Substitutions in a minibinder against a Cytophagales phospholipase/carboxylesterase/thioesterase domain-containing protein

The surface covered by the binder consists mostly of loops, with smaller contributions from helix and strand, and mixes aromatic, aliphatic and charged side chains. It belongs to a phospholipase/carboxylesterase/thioesterase domain-containing protein from Cytophagales, of which the sequence here may be a single domain. All structures and binding effects below are computed predictions, not experimental findings.

Target sequence: MFGQLSNSMKTHFLKVEKTARYCTLGEMNQQTRNIWIVCHGYGQLAPYFIDKFKVLEDGSTFIIAPEALSRFYLEGFSGRVGATWMTKEERESDIEDYVEYLEKLHKELTHGYPEEQFKLNILGFSQGVATVCRWAVSKKKNFDKLVLWAGIFPPDLNTDFQFSMETFQEKEVYIVYGKRDPLLKEEHLEEIELLGSKFRNLKVIIFNGKHEINEQVLNQLK

Starting binder, 88 residues: MKITPLPADPENDLVGKFRIEHEGKTYIVEVWASNEKPVPKREGEKSYLVVVRNAKGKVLFHMFVEAKEPIENIYKKAAINVLRHELS

Computed backbone of the complex, before any changes:
Amino acid sequence: MFGQLSNSMKTHFLKVEKTARYCTLGEMNQQTRNIWIVCHGYGQLAPYFIDKFKVLEDGSTFIIAPEALSRFYLEGFSGRVGATWMTKEERESDIEDYVEYLEKLHKELTHGYPEEQFKLNILGFSQGVATVCRWAVSKKKNFDKLVLWAGIFPPDLNTDFQFSMETFQEKEVYIVYGKRDPLLKEEHLEEIELLGSKFRNLKVIIFNGKHEINEQVLNQLK
Amino acid sequence: MKITPLPADPENDLVGKFRIEHEGKTYIVEVWASNEKPVPKREGEKSYLVVVRNAKGKVLFHMFVEAKEPIENIYKKAAINVLRHELS
Repeated sequence: MFGQLSNSMKTHFLKVEKTARYCTLGEMNQQTRNIWIVCHGYGQLAPYFIDKFKVLEDGSTFIIAPEALSRFYLEGFSGRVGATWMTKEERESDIEDYVEYLEKLHKELTHGYPEEQFKLNILGFSQGVATVCRWAVSKKKNFDKLVLWAGIFPPDLNTDFQFSMETFQEKEVYIVYGKRDPLLKEEHLEEIELLGSKFRNLKVIIFNGKHEINEQVLNQLK
Repeated sequence: MKITPLPADPENDLVGKFRIEHEGKTYIVEVWASNEKPVPKREGEKSYLVVVRNAKGKVLFHMFVEAKEPIENIYKKAAINVLRHELS
């Protein structure tokens, strides 16, 4: 019986500290009324991703783009670098790490300001959708808007009572995707049905575009 | 590894399409024109979204690619990442 194999190799896990990069637009001060935390997709970088959100600046909006913890060369061993929130290898460790990172970042950047002062808006793009969903659910974040842009709500978050119905039932949740997005087949139809049973304020925006952030749609989400 | 070009649809931004056969598995690679800029572009580069599907059309992975060289080099990068996917 293979379950009785020799135990010559053992796998262990050790938590270590890592320096993470994040970028911001606007200021956190007494005039701040809106916070946006925006998580990029696979192979993107925060300094370039955050530029898409300049349209949200209005003197009272603070925008935070965290960068994923794992950077890699997009073309073998040289050239441009991108970042990922996780891979298939030790995926649960990567998820735990980015959840703690996002929680630490949010707490550090809002420290000293009452939650009532501002709305919390959370957006994920592509791979970043699962990232923000796992963070928001596991840490029971009191968000005002959750935007799932060109990505799918993680199905495994719906197999348990991981949702707080009081936390999420009355929140604005948006599913946003391009009509011509080649990555989206019928997965969004299943997602809409599932999330429609859990959120009273689920909204779906389908725009004439591809796998991309659309500025005009982003303006509607202010 | 066997790489076979397939008909594209450039009028709808599908600028390249390829079938990759390796170790009994079939992958369909699509190269789409993209407006996203995931990293700084070098002069003359264009952005692409590369989508890799299994034979049944399910997306296995995707990546943004920037290049000014011929589309042949883009499929070569996709083939390398198919191998990485099989090993992961």

Each candidate carries one or more substitutions in the binder and is compared with the template, the best design up to that point. The first template is the starting binder, which the model cannot place on the target with confidence.

P40E is predicted to bind far better and becomes the template. The binder now has a defined position, with its loop residue E40 lying against target Y48 and hydrogen bonding through its backbone to target R80. Removing proline frees the backbone, and an acid may suit the nearby arginine, though both explanations are inferences.

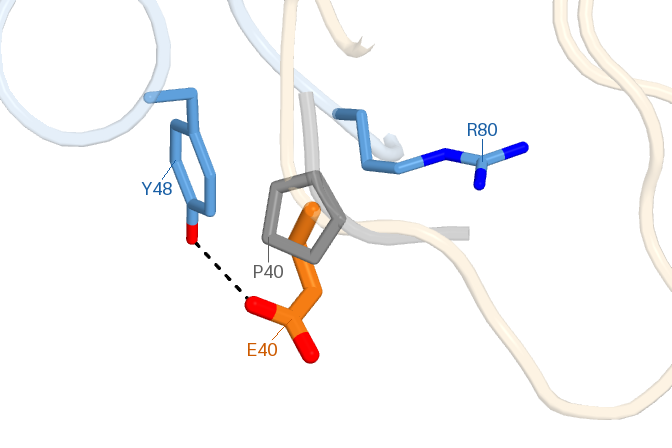
P40E with target Y48 and R80, showing the old side chain in gray, the new one in orange and target residues in blue. Throughout, dashed lines are the polar contacts of just the one model drawn; the text counts only contacts that most of the models share.

E36R/E86D is predicted to diminish binding sharply, leaving no reliable placement. In the template, binder loop residue E36 forms a salt bridge with target K52, hydrogen bonds to the backbone of target I213 and rests against target E212 despite their shared charge. Binder E86, in the helix, only grazes target K88. An arginine facing K52 is the likelier problem, but the two effects are not separated.

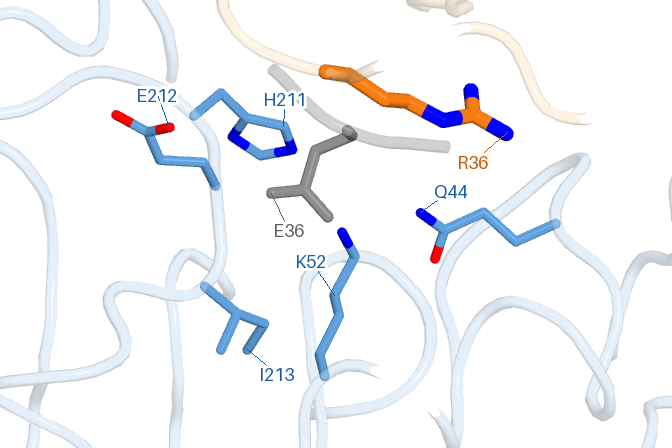
E36R with target Q44, K52, H211, E212 and I213.

The K37A/P38T/M63F candidate is predicted to bind worse. In the binder loop, alanine retains little of the contact that K37 makes with target Y48, while threonine preserves the packing of P38 on target Q44 and its backbone hydrogen bond with target L45. On strand 5, F63 loses the hold of methionine on target Y42 and L74, and neighboring binder F61 also leaves Y42. Reduced packing on the target tyrosines may outweigh the contacts gained elsewhere.

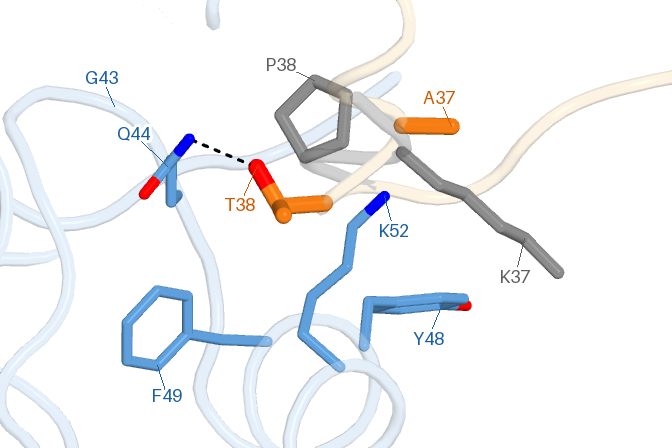
P38T and K37A with target G43, Q44, Y48, F49 and K52.

With V39E/R42K/F64Y, the binder is predicted to bind much worse and can no longer be positioned reliably. Binder V39 normally sits against target L45 and L74, a nonpolar setting unsuited to a carboxylate. Binder F64, on strand 5, contacts target Q44, F125 and H211, where an added hydroxyl may not fit. Binder R42 lies against target R80, and lysine keeps that positive charge. No single substitution can be assigned the loss.

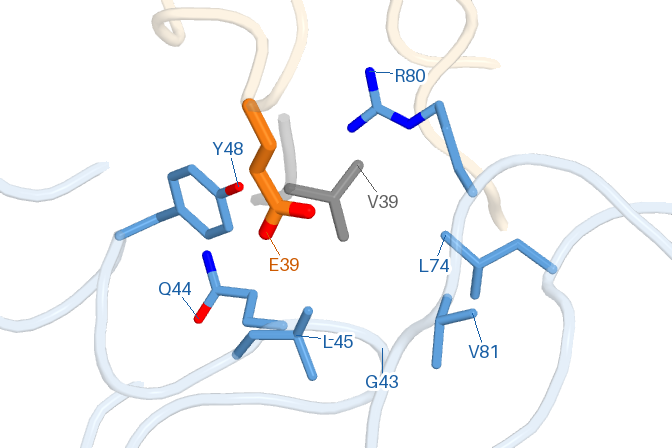
V39E with target G43, Q44, L45, Y48, L74, R80 and V81.

P38F alone is predicted to diminish binding. Phenylalanine keeps the contacts with target Q44 and L45 and also reaches target F125. However, binder A33 and E40 lose their backbone hydrogen bonds to target K210 and R80, respectively, and binder V39 leaves L45. Proline probably holds the loop in a shape that serves its neighbors.

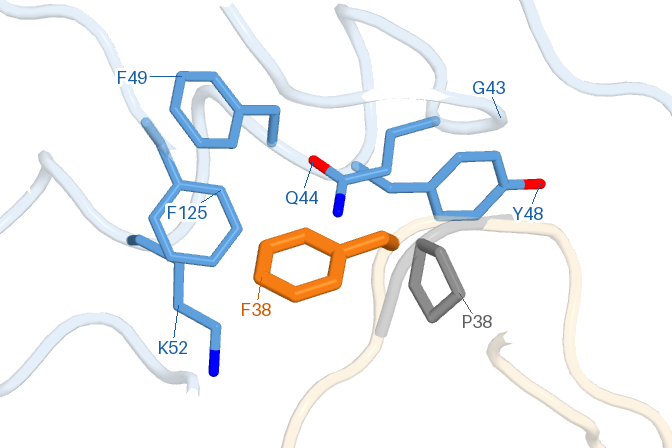
P38F with target G43, Q44, Y48, F49, K52 and F125.

For K37W, the prediction is a steep fall in binding, and the complex becomes uncertain. The flexible lysine of the template lies along target Y48. A rigid, bulky indole may be unable to take its place, although there is no dependable structure in which to check this.

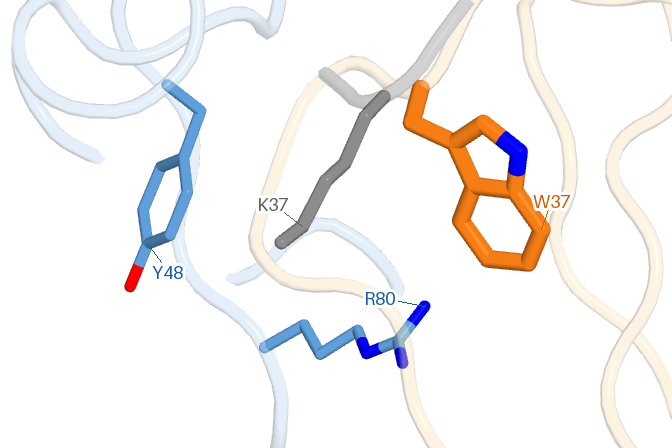
K37W with target Y48 and R80.

D13Q/F64T is predicted to bind far worse, again without a well-defined complex. Binder loop residue D13 forms salt bridges with target R180 and K210, which neutral glutamine cannot do. Threonine is small and polar compared with the F64 ring that meets target Q44, F125 and H211. Either change could account for the result.

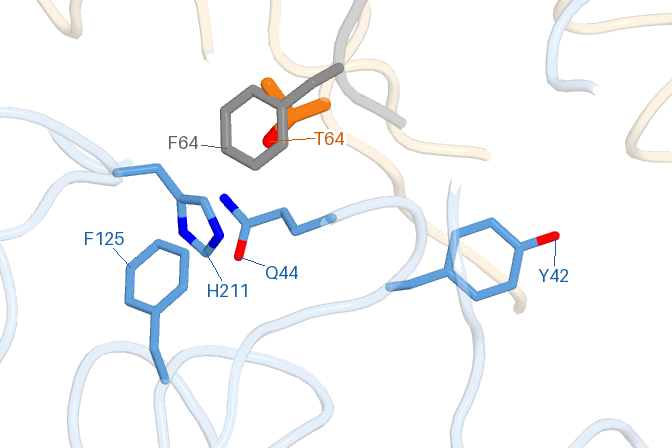
F64T with target Y42, Q44, F125 and H211.

R42K/E66Y is predicted to boost binding, and both substitutions enter the template. Binder K42 makes only light contact with target R80, perhaps easing the repulsion between two arginines. On strand 5, Y66 packs against R80 as glutamate did, but offers an aromatic face, a common partner for a guanidinium group. Binder E36 gains a hydrogen bond to target Q44, and target Y48 exchanges binder K37 for V39.

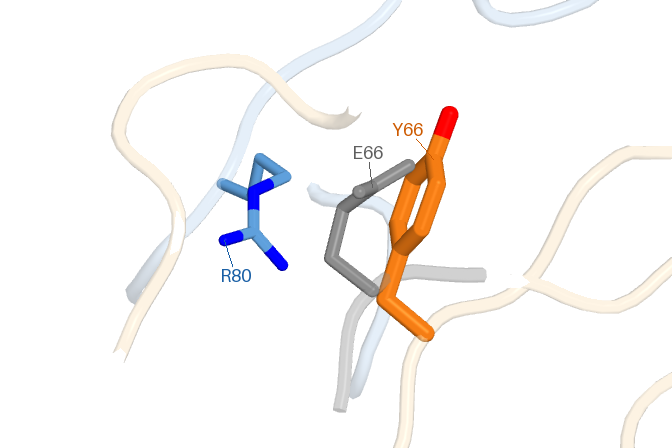
E66Y with target R80.

The pair I71T/I74A is predicted to bind better and is carried forward. Neither position, one in a binder loop and the other in the helix, touches the target consistently before or after. Elsewhere, binder K37 returns to target Y48 in place of V39, and binder E36 moves from target Q44 back to E212. These shifts do not explain the gain.

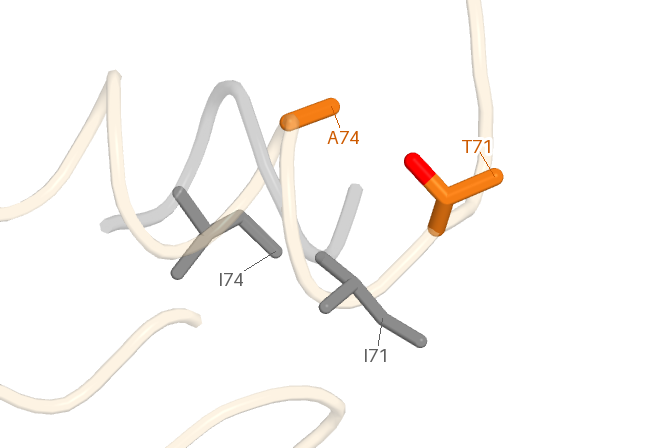
I71T and I74A, with no target residue close enough to be drawn.

A67L/K76R/E86Y is predicted to boost binding and becomes the new template. Binder position 67 on strand 5 and position 76 in the helix remain away from the target, and Y86 loses the marginal contact of glutamate with target K88. Binder H85 now hydrogen bonds to target Y42 instead of the backbone of target L74, which binder M63 and N81 also leave, and binder D13 packs against target K210. The benefit appears indirect, possibly through a repositioned helix.

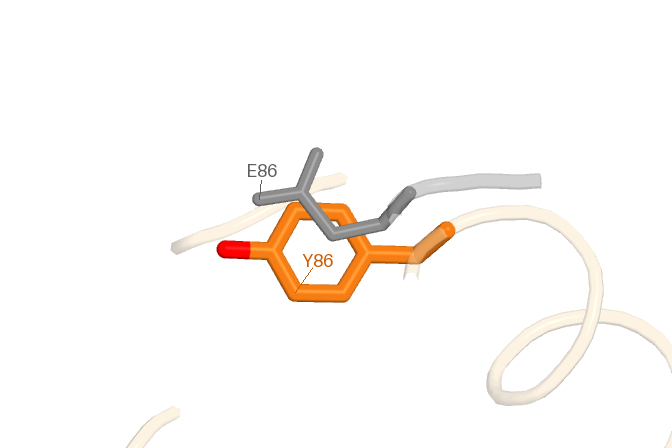
E86Y, with no target residue near enough to be shown.

E36P/E40K is predicted to bind much worse. P36 still touches target E212 but cannot form the salt bridge with target K52. K40 retains the contacts with target Y48 and R80, although it brings positive charge near that arginine. Between them, binder K37 and V39 lose target Y48 and L74, respectively. Removing both acids plausibly makes the loop a poorer match for its basic partners.

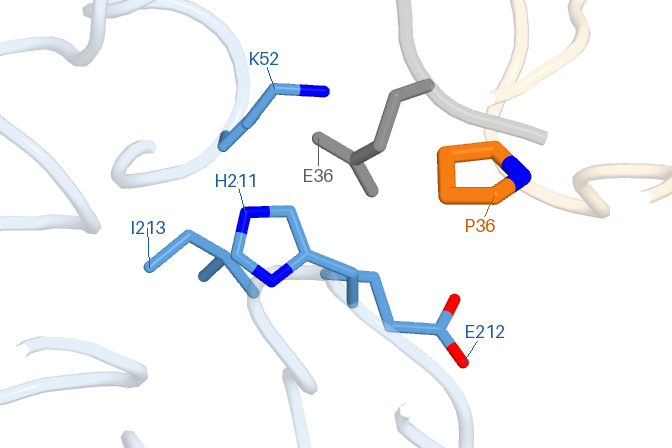
E36P with target K52, H211, E212 and I213.

A33H is predicted to leave binding about the same, so the template keeps alanine. This strand 3 position loses its backbone hydrogen bond to target K210, while binder E36 gains one to the backbone of target I213. The two changes may offset each other.

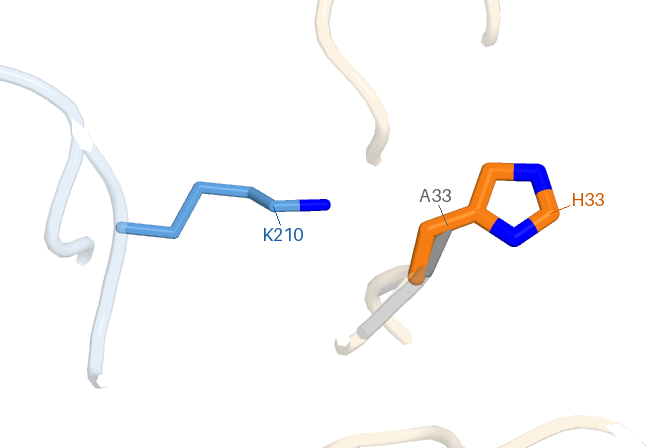
A33H with target K210.

Y66H on its own is predicted to bind worse. Histidine still packs against target R80, and binder K42 even moves its charge away from that residue. The larger, more electron-rich tyrosine ring is probably the better partner for arginine, which suggests that E66Y contributes to the earlier gain.

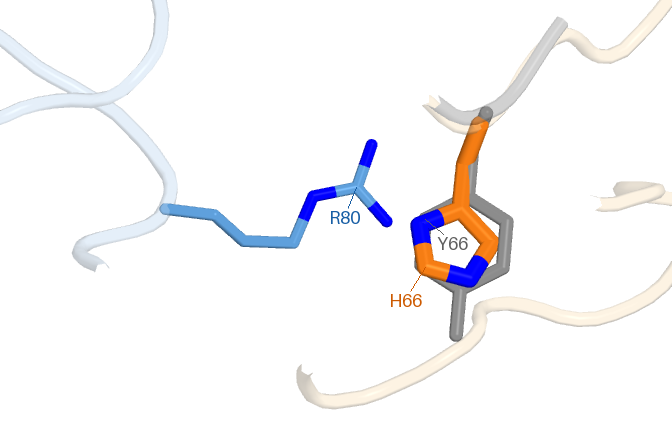
Y66H with target R80.

Binding is predicted to diminish with N35S/F64L. Binder loop residue N35 only brushes target K210 and E212, whereas serine hydrogen bonds to E212. Leucine at 64, however, loses target F125 and H211 and hardly reaches target Q44. The missing ring is the likelier cause, and the result with tyrosine hints that not every ring will do.

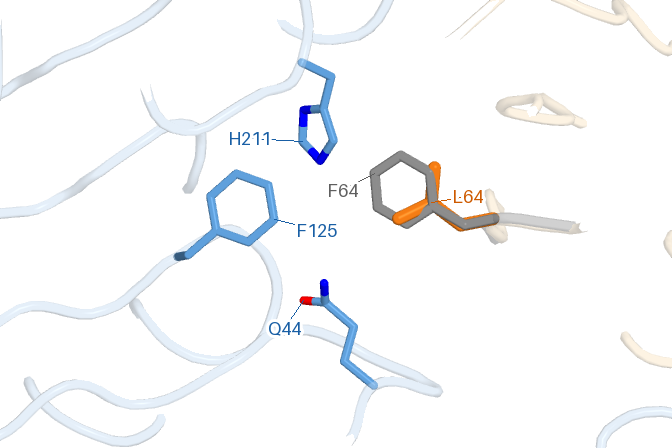
F64L with target Q44, F125 and H211.

The triple substitution E36Y/P38E/E40F is predicted to bind far worse. Y36 spreads across target Q44, K52, F125 and E212 and hydrogen bonds to Q44, but the salt bridge is gone. E38 loses the packing on Q44 and the backbone bond with target L45. F40 stays on target Y48 without the bond to target R80, and binder K37 and V39 slip off Y48 and L45. Broader contact at one position apparently cannot compensate for a displaced loop.

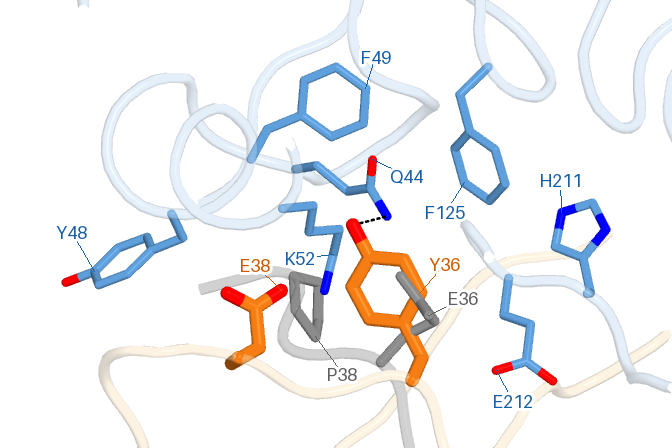
E36Y and P38E with target Q44, Y48, F49, K52, F125, H211 and E212.

E36Q/P38M/R53F is predicted to diminish binding. Q36 replaces the salt bridge to target K52 with a neutral hydrogen bond. M38 keeps the contacts of proline and adds K52, but lacks its rigidity. On strand 4, F53 cannot reproduce the hydrogen bond from binder R53 to the backbone of target P182, and binder L49 leaves target L183. Each change may contribute.

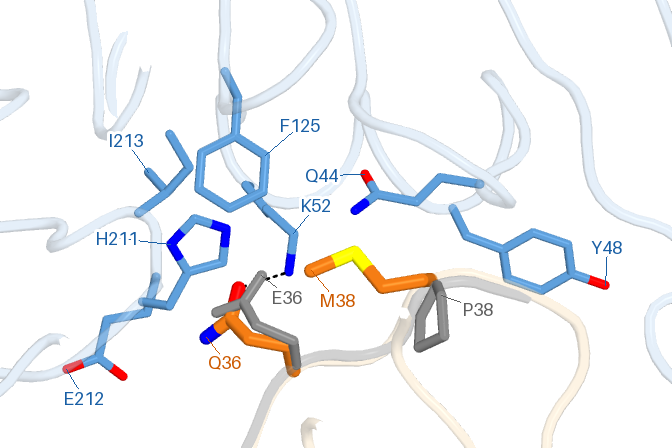
P38M and E36Q with target Q44, Y48, K52, F125, H211, E212 and I213.

A binder carrying K37L/E45M/H62L is predicted to bind much worse. L37 scarcely reaches target Y48, and methionine removes the salt bridge between binder loop residue E45 and target R80. On strand 5, L62 touches target L183 as histidine does, but binder L49 and V51 lose that leucine, with V51 shifting to target P182. Both the lost charge pair and the altered packing could be responsible.

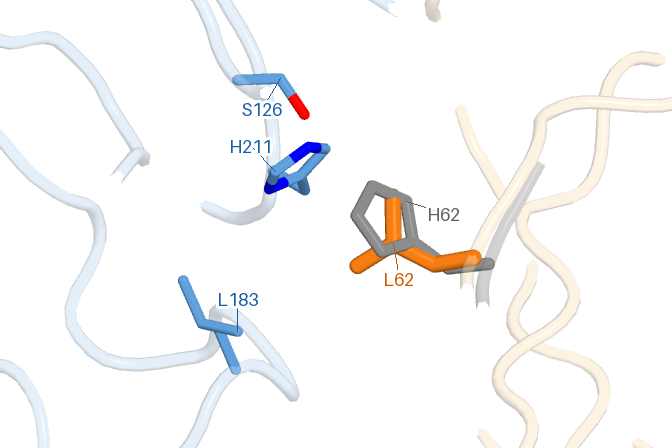
H62L with target S126, L183 and H211.

P38D/H85Q is predicted to bind worse. D38 retains the contacts of proline and adds a hydrogen bond to target Q44 and a salt bridge with target K52. In the helix, Q85 keeps the hydrogen bond to target Y42 but loses the packing of histidine on target F72, and binder K37 leaves target Y48. Once more, added contacts at position 38 bring no overall gain, although H85Q may share the responsibility.

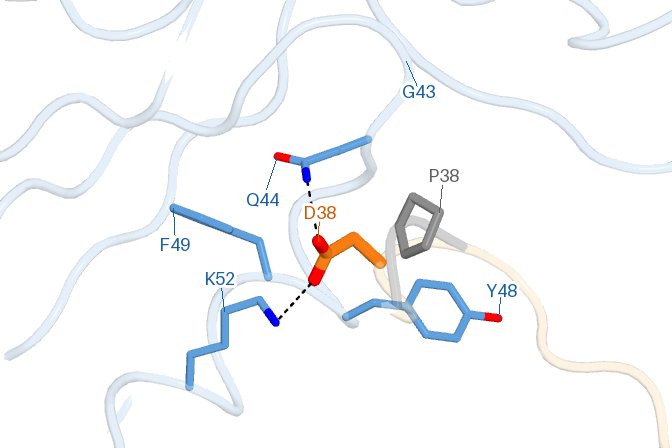
P38D with target G43, Q44, Y48, F49 and K52.

The best design overall is the template carrying P40E/R42K/E66Y/A67L/I71T/I74A/K76R/E86Y. It is predicted to bind far better than the starting binder, and its interface is modelled with confidence.

Final binder: MKITPLPADPENDLVGKFRIEHEGKTYIVEVWASNEKPVEKKEGEKSYLVVVRNAKGKVLFHMFVYLKEPTENAYRKAAINVLRHYLS

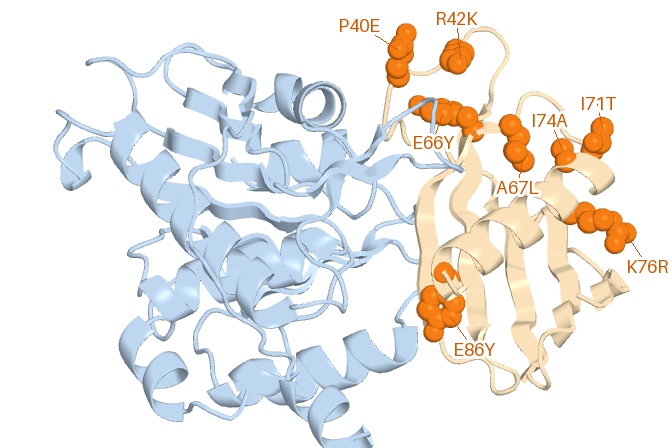
The final complex, with the target in pale blue, the binder in pale orange and side chains that differ from the start as orange spheres.

The predictions favor a binder whose loop from 36 to 40 follows the target closely: an acid at 36 for target K52, proline at 38 against target Q44 and L45, a small nonpolar side chain at 39 for target L45 and L74, and lysine at 37 and glutamate at 40 along target Y48. Around target R80 they favor an acid at binder 45 and tyrosine at 66, with lysine accepted at 42. An acid at binder 13 pairs with target R180 and K210.

On the binder sheet, the favored arrangement has phenylalanine at 64 against target F125 and H211, and F61 and M63 against target Y42. Binder W32, L49, V51, V59 and H62 cover target P182 and L183, with binder R53 bonding to the P182 backbone. From the helix, H85 meets target Y42 and F72. Changes away from the interface can also help, for reasons the contacts leave unclear.

Single substitutions support the choices at 37, 38, 40 and 66, while the rest depend on combined changes or modelled contacts alone. The predictions argue against removing the interfacial acids, placing charge at 39, putting bulky rings at 37 or 38, replacing F64, and adding contacts at one position at the expense of those around it.